# Nanobody mutations against a formylmethanofuran dehydrogenase subunit E domain protein

The target was a formylmethanofuran dehydrogenase subunit E domain-containing protein from Armatimonadota.

Target sequence: MEEKALDWESIRGFHGHLGPWLVIGMKIGWAALEELKARPHFGIEVTAWCPDAPPPSCMVDGLQWSTGATYGKRNIVLKPSDAFRVQVRNKDTGETIVATLHPQTPANVKQWFDTLGDEASSQKVWNTPNDELFTLAPSVP

Starting nanobody, numbered sequentially along the chain: EVQLVESGGGLVQAGGSLRLSCVASGIDVAIRALAWYRQPPGNERDWVATITALRPSYADSVKGRFTVSRDNAKNTLYLQMNSLEPEDTATYYCWDDDSMIWGQGTLVTVSS

Predicted complex (target, then binder):
Amino acid sequence: MEEKALDWESIRGFHGHLGPWLVIGMKIGWAALEELKARPHFGIEVTAWCPDAPPPSCMVDGLQWSTGATYGKRNIVLKPSDAFRVQVRNKDTGETIVATLHPQTPANVKQWFDTLGDEASSQKVWNTPNDELFTLAPSVP
Amino acid sequence: EVQLVESGGGLVQAGGSLRLSCVASGIDVAIRALAWYRQPPGNERDWVATITALRPSYADSVKGRFTVSRDNAKNTLYLQMNSLEPEDTATYYCWDDDSMIWGQGTLVTVSS
């Protein structure tokens, strides 16, 4: 079974264009929701550590799209960092999952963008298995 | 401070097996997200395998041949490599996601 069709037009309408960092955020958000069995929109809190400028900060838009956590609902926050890490907490259970980009992922994404452009690099990220892009682990106290 | 020390690399013929070790200090192997990466000669570091409290995971190129595991009592991460191919020749590195620390690497050479 292959990937489900993604509504790229609605996504582009939201973000203004496509981009590989947007797609990374989308994949992380979907993976975290699945692992936590969390309700989207209201049942989660999202913290993203990444550089606080585009292109990498576009990951936050991807997280908003996939998880439904939004700036206006105050359940997503960006914390400036050289690391690329996303924490998602299930508000119903208290469980937390952390996604951490592989060290090579930011460089690989830049290379894909530089060689393929916005559209094709976004598709490349979408078609890359999650485990090749980031690690998921439960948060431990 | 976090330290990761790899060992177990060497020269092996194609089809052979090796087990790499990564002895950790300053962290608890049982609860960390730890990974193996490899850098083939003249190339960039590639992800090989990760182990977390949830599950292990593997790059497609090594699935079925490599197994990542840990011995919590020895605070050690392992990579069991079977059915080695010349394309597996690389320096193998241990990595801790949380501290973002690399080990020094151990060289694996697979001869045809």

All structures and binding outcomes here came from computation, and none was measured.

## Trial 1: S to K at position 57 and D to V at position 97

The binder's S57, in CDR2, rested against target D131. Its D97, in CDR3, lay against target T100 and hydrogen-bonded to T135 and, through the backbone, to R85. With both mutations, the binder was predicted to bind much less strongly than the starting design, which remained the running best.

K57 formed a salt bridge with D131. V97 kept the R85 and T100 contacts but lost the T135 bond, and binder L54 lost contact with target E35. This trial alone could not apportion the loss between the mutations.

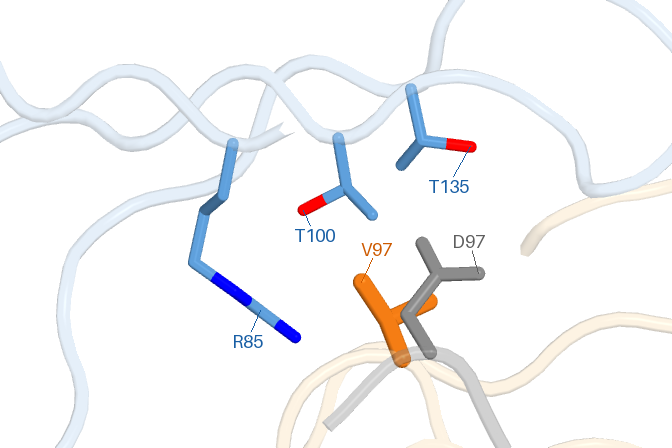
D to V at position 97 beside target R85, T100 and T135, with the old side chain gray, the new one orange and target residues blue. In every panel, a dashed line is a polar contact in that particular model; the discussion ignores those that don't recur across predictions.

## Trial 2: S to K at position 57

Here only the serine touching target D131 was replaced. The variant looked like a worse binder than the running best in the model and was dropped.

K57 again made the salt bridge, so pairing charges was not enough. A long, flexible lysine may have cost more to fit here than the bridge repaid.

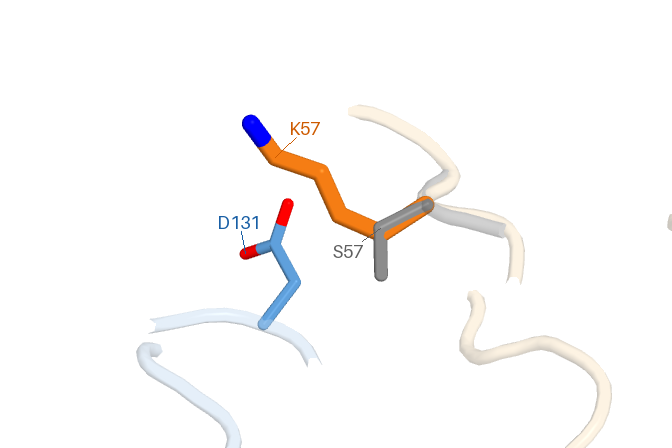
S to K at position 57, with target D131.

## Trial 3: A to R at position 53

A53, in the binder's CDR2, touched target P138 at the end of a strand. The bottom line was improved predicted binding, and this variant became the running best.

R53 kept the P138 contact and added a hydrogen bond to the backbone of target S139. Its longer reach and hydrogen-bond donors probably let it engage a loop that alanine could not.

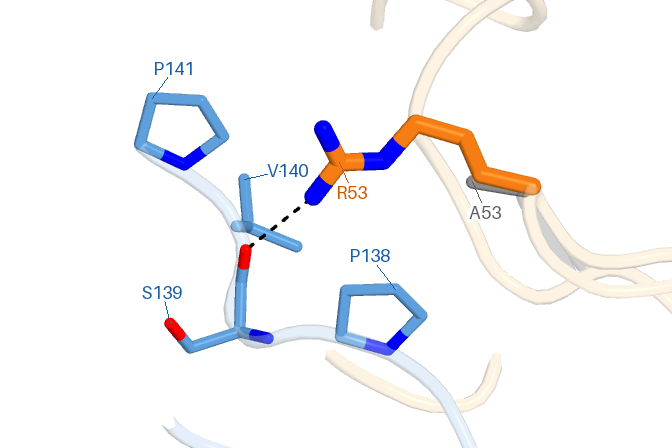
A to R at position 53, with target P138, S139, V140 and P141.

## Trial 4: S to G at position 57

This mutation removed the binder side chain resting on target D131. From what the model said, it likely diminished binding, so the running best stood.

G57 only grazed D131. Lost contact and a more flexible backbone could both have contributed.

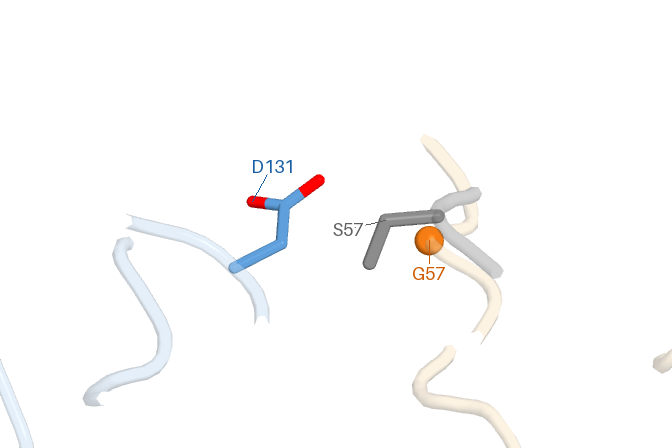
S to G at position 57, with target D131.

## Trial 5: A to Y at position 59

The binder's A59, in CDR2, had no lasting contact with the target. The mutation pushed predicted binding upward and joined R53 in the running best.

Y59 lay against E132, on a target helix, and the binder's framework residue D60 no longer sat close to that glutamate. The gain plausibly came from added contact surface and less repulsion between negative charges.

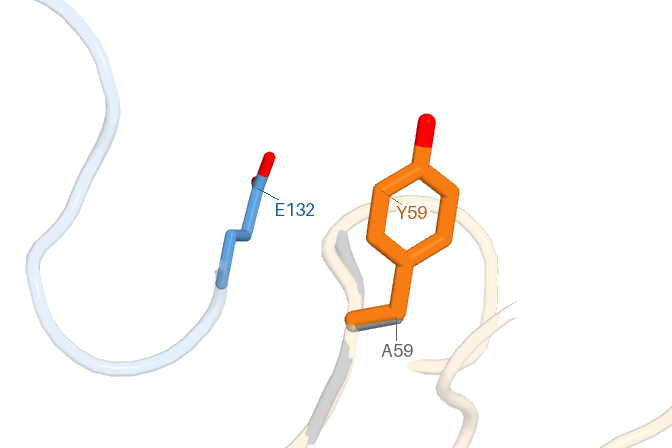
A to Y at position 59, with target E132.

## Trial 6: R to Y at position 53 and Y to F at position 59

Binder R53 touched target P138 and bonded to the S139 backbone, while Y59 leaned on target E132. Together, these mutations were expected to lower affinity sharply, and neither was kept.

The model could not place the variant reliably. Losing arginine's flexible reach or tyrosine's hydroxyl might have mattered, but the two were not separated.

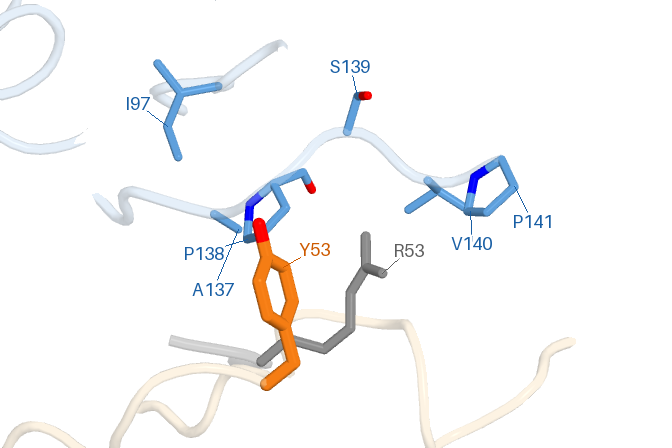
R to Y at position 53, with the variant laid onto the earlier pose near target I97 and A137 through P141.

## Trial 7: I to S at position 31 and D to P at position 97

Binder I31, in CDR1, touched target V140. D97 lay against target T100 and T135, with hydrogen bonds to T135 and R85. The double mutant was predicted to bind far less strongly than the running best and was discarded.

S31 only brushed P138 and V140. P97 kept its neighbours and the backbone bond to R85 but not the T135 bond, and binder R53 lost its bond to S139. Reduced hydrophobic contact or proline's constraint on CDR3 could have been responsible.

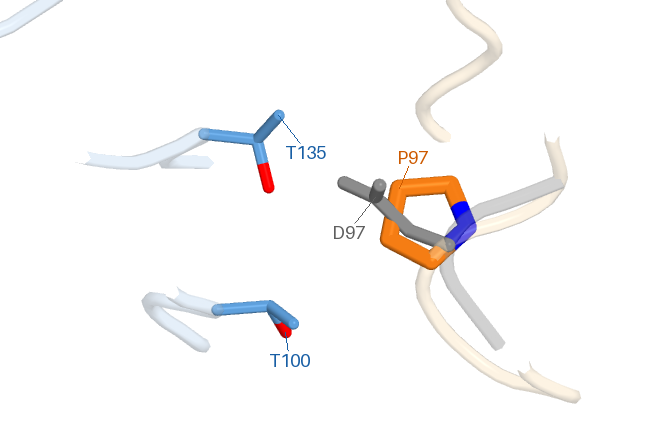
D to P at position 97, with target T100 and T135.

## Trial 8: S to Y at position 57

An aromatic ring replaced the binder's small serine beside target D131. In the model, this looked like a far worse binder than the running best, and S57 stayed.

No dependable binding pose emerged. Taken with the lysine result, this suggested little room for a large side chain.

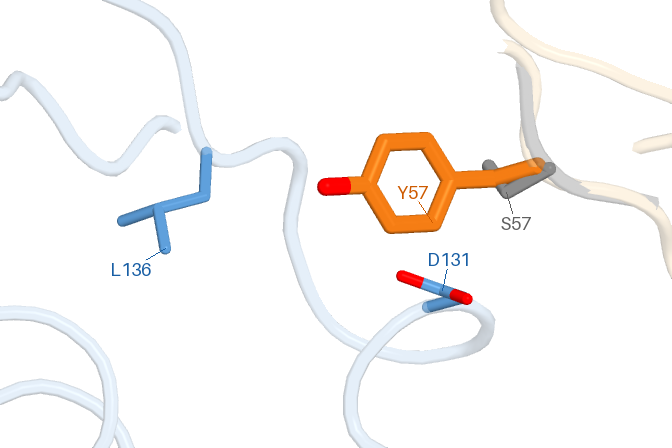
S to Y at position 57, with the variant laid onto the earlier pose near target D131 and L136.

## Trial 9: L to R at position 54

L54, in the binder's CDR2, sat against target E35, A137 and P138. The predicted bottom line was much poorer binding, and the mutation was dropped.

The variant's position on the target was uncertain. Although E35 offered an opposite charge, A137 and P138 are nonpolar and probably suited leucine better than a long, charged side chain.

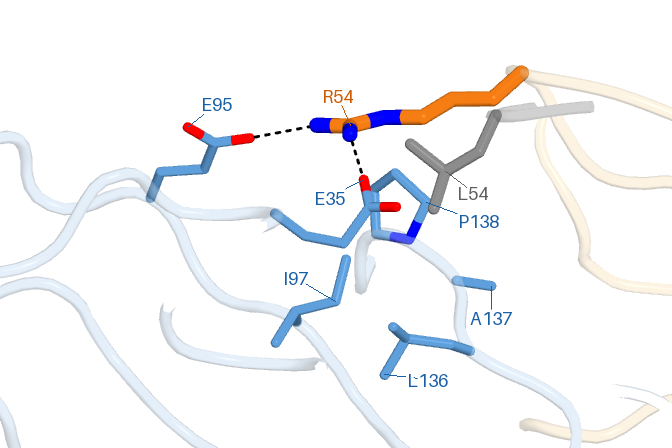
L to R at position 54, with target E35, E95, I97, L136, A137 and P138.

## Trial 10: L to G at position 54 and S to G at position 57

These mutations stripped the CDR2 side chains touching target E35, A137 and P138 (L54) and D131 (S57). According to the model, they likely diminished binding greatly, leaving the running best unchanged.

The complex could not be modelled with confidence. G57 alone had done less harm in an earlier background, so removing the leucine probably added to the damage.

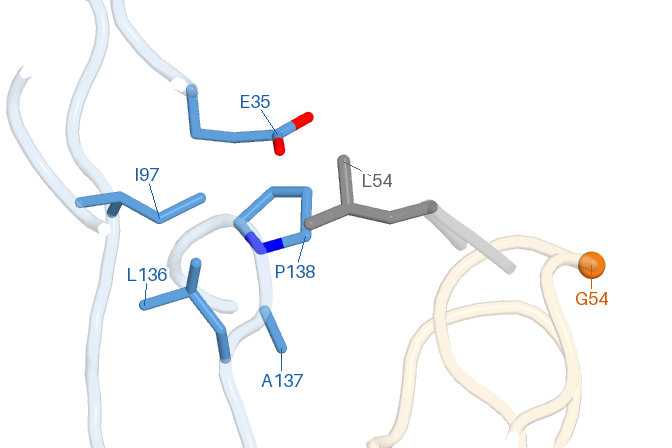
L to G at position 54, with the variant laid onto the earlier pose near target E35, I97, L136, A137 and P138.

## Trial 11: R to K at position 55

Binder R55, in CDR2, formed a salt bridge with E35 on a target helix. The swap pushed predicted binding steeply downward and was not kept.

K55 held no stable target contact despite retaining the positive charge. The bridge apparently depended on arginine's extra length and broad guanidinium group.

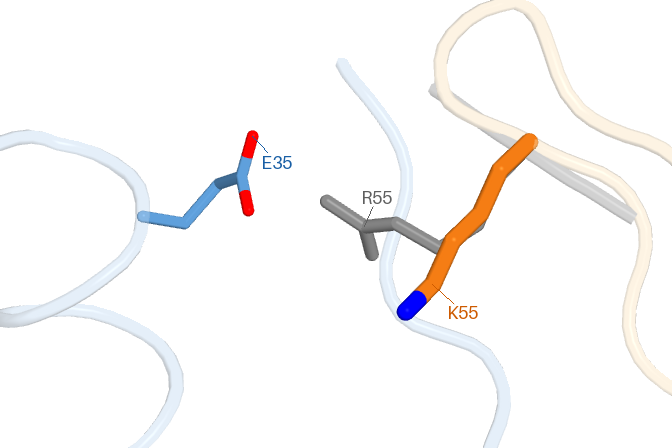
R to K at position 55, with target E35.

## Trial 12: D to V at position 97 and D to Q at position 98

In the binder's CDR3, D97 touched target T100 and T135 and hydrogen-bonded to T135 and R85, while D98 formed a salt bridge with R85. The pair of mutations was expected to raise affinity, and both entered the running best.

V97 kept contact with both threonines, and both new residues made backbone hydrogen bonds with R85. The T135 bond and the salt bridge were gone, so neither was essential. Valine may have suited the threonine methyl groups, and neutral side chains cost less to remove from water, but neither mutation could be credited alone.

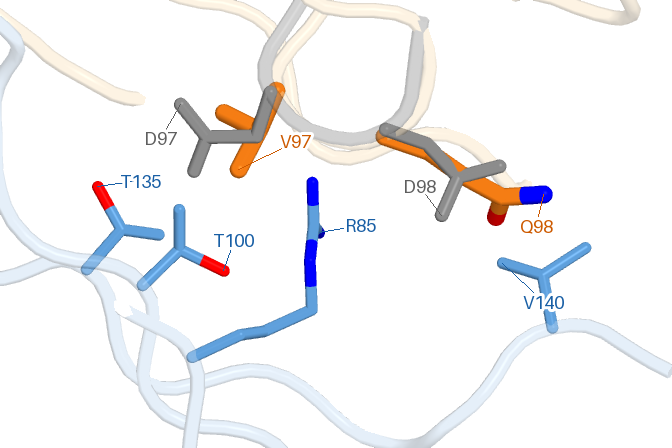
D to V at position 97 and D to Q at position 98, with target R85, T100, T135 and V140.

## Trial 13: T to I at position 50 and R to A at position 55

In CDR2, binder T50 lightly touched target H102 and T135, and R55 paired with target E35. So mutated, the binder was predicted to bind much less strongly, and the running best stood.

The model found no convincing pose. Losing the E35 bridge was a plausible cause, given the K55 result, though the effect of I50 remained unknown.

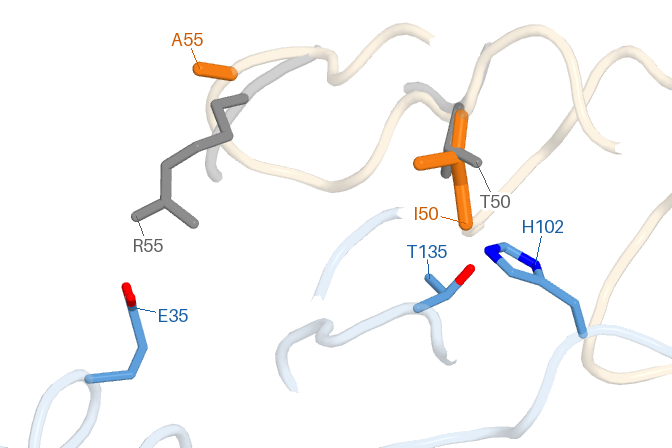
T to I at position 50 and R to A at position 55, with the variant laid onto the earlier pose near target E35, H102 and T135.

## Trial 14: A to G at position 30

A30, in the binder's CDR1, made no persistent target contact. The modelled variant looked neither better nor worse than the running best and was not carried forward.

G30 also stayed clear of the target, which probably explained the tolerance.

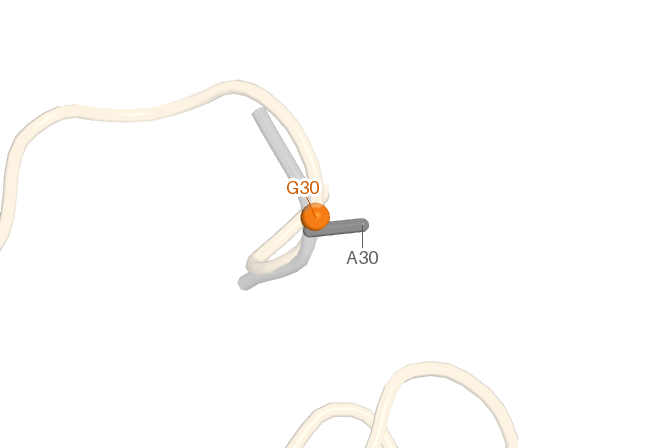
A to G at position 30, with no target residue close enough to be drawn.

## Trial 15: Q to Y at position 98

Binder Q98 met target R85 through a backbone hydrogen bond. The bottom line was that predicted binding was essentially unaffected, so Q98 stayed.

Y98 kept that bond and reached target V140, while binder I31 gained contact with target P141. These additions at the target's chain end may have been too exposed to help.

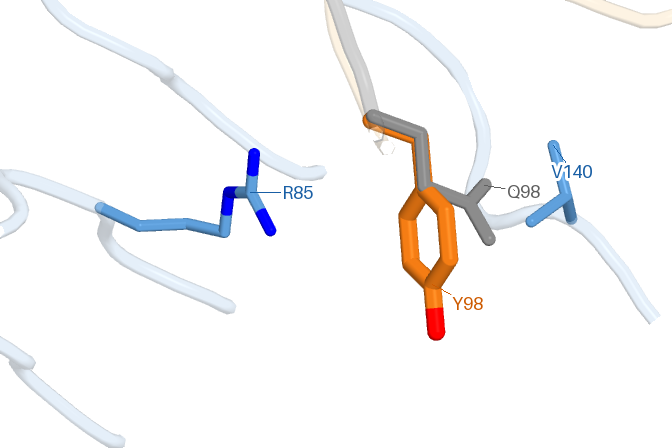
Q to Y at position 98, with target R85 and V140.

## Trial 16: A to V at position 33

The binder's A33, in CDR1, just skimmed target T135 and A137. From what the model said, valine likely weakened binding severely, and it was not kept.

The variant had no trustworthy pose. The branched side chain may have crowded the target strand or the binder's own loops.

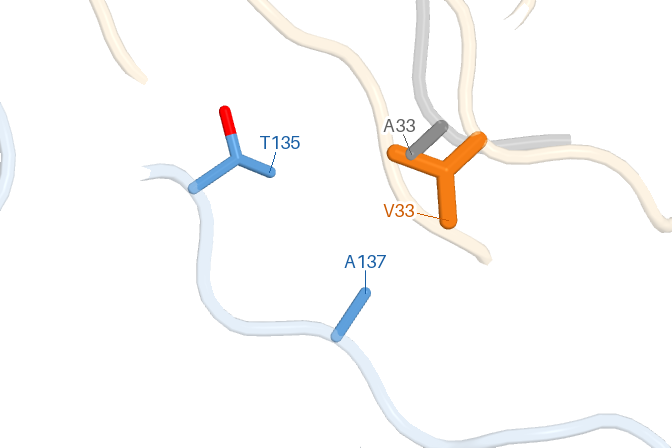
A to V at position 33, with target T135 and A137.

## Trial 17: Q to R at position 98

This mutation put a positive charge on the binder residue whose backbone bonded to target R85. Predicted binding moved essentially nowhere, and the running best was retained.

Like tyrosine, R98 preserved the bond and touched V140. The backbone seemed to matter more here than the side chain.

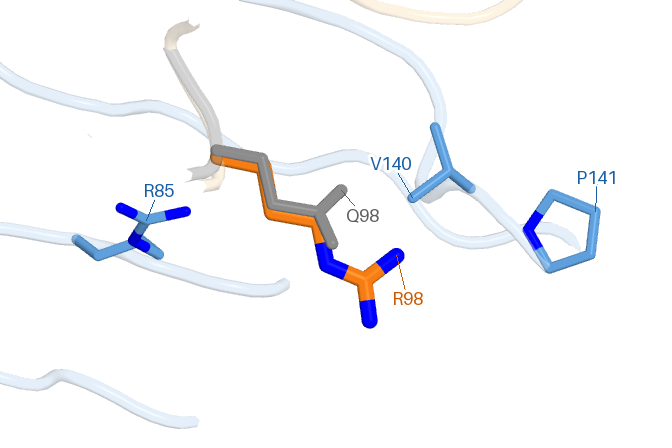
Q to R at position 98, with target R85, V140 and P141.

## Trial 18: S to T at position 57

Threonine added a methyl group to the binder side chain touching target D131. This was expected to leave affinity about intact, and S57 stayed.

T57 maintained the contact. Alongside the lysine, glycine and tyrosine results, this pointed to a preference for a small hydroxyl-bearing residue.

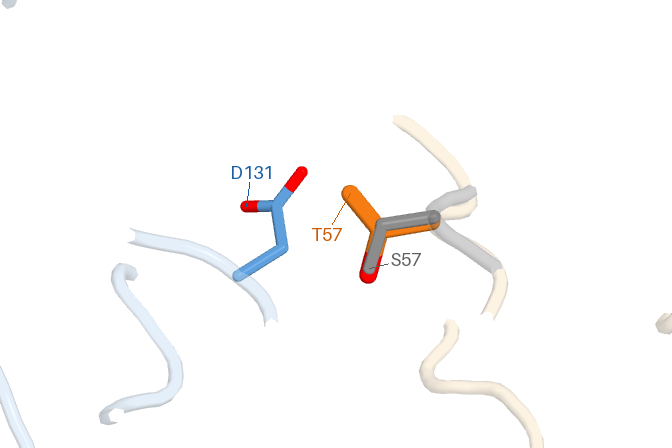
S to T at position 57, with target D131.

## The final design

The best design came from trial 12 and carried A to R at position 53, A to Y at position 59, D to V at position 97 and D to Q at position 98. It was predicted to bind far better than the start, with a confidently modelled interface.

Final sequence: EVQLVESGGGLVQAGGSLRLSCVASGIDVAIRALAWYRQPPGNERDWVATITRLRPSYYDSVKGRFTVSRDNAKNTLYLQMNSLEPEDTATYYCWDVQSMIWGQGTLVTVSS

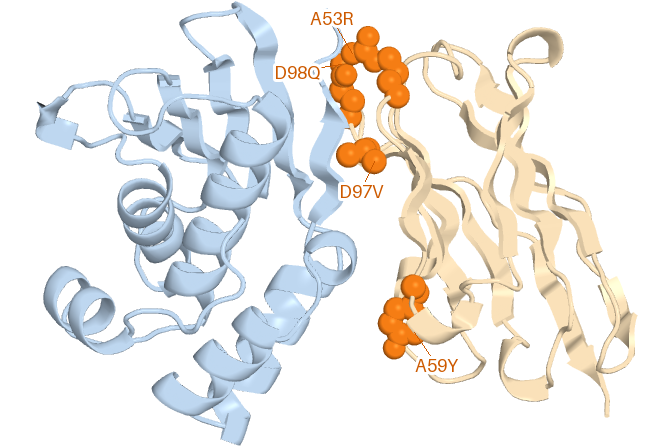
The whole final complex, with the target pale blue, the binder pale orange and the side chains that differ from the start as orange spheres.

## What the target wanted from a binder

In CDR2, the predictions favored arginine at position 55 to bridge to target E35, leucine at 54 against E35 and P138, serine or threonine at 57 beside D131, and tyrosine at 59 against E132. Arginine at 53 also helped, although its contacts were not evident in the final model.

In CDR3, they favored valine at 97, against target T100 and T135, together with glutamine at 98, both making backbone bonds with R85. Tyrosine or arginine served about as well at 98. Binder I31 also met target V140, T52 met A137, and the aromatic Y37, W47, W95 and W102 covered the area around target H102 and P103, though none of these was tested individually.

The predictions argued against replacing R55, even with lysine, against arginine or probably glycine at 54, against large side chains or glycine at 57, and against enlarging A33. Preserving fit appeared to matter more than simply adding salt bridges or peripheral contacts.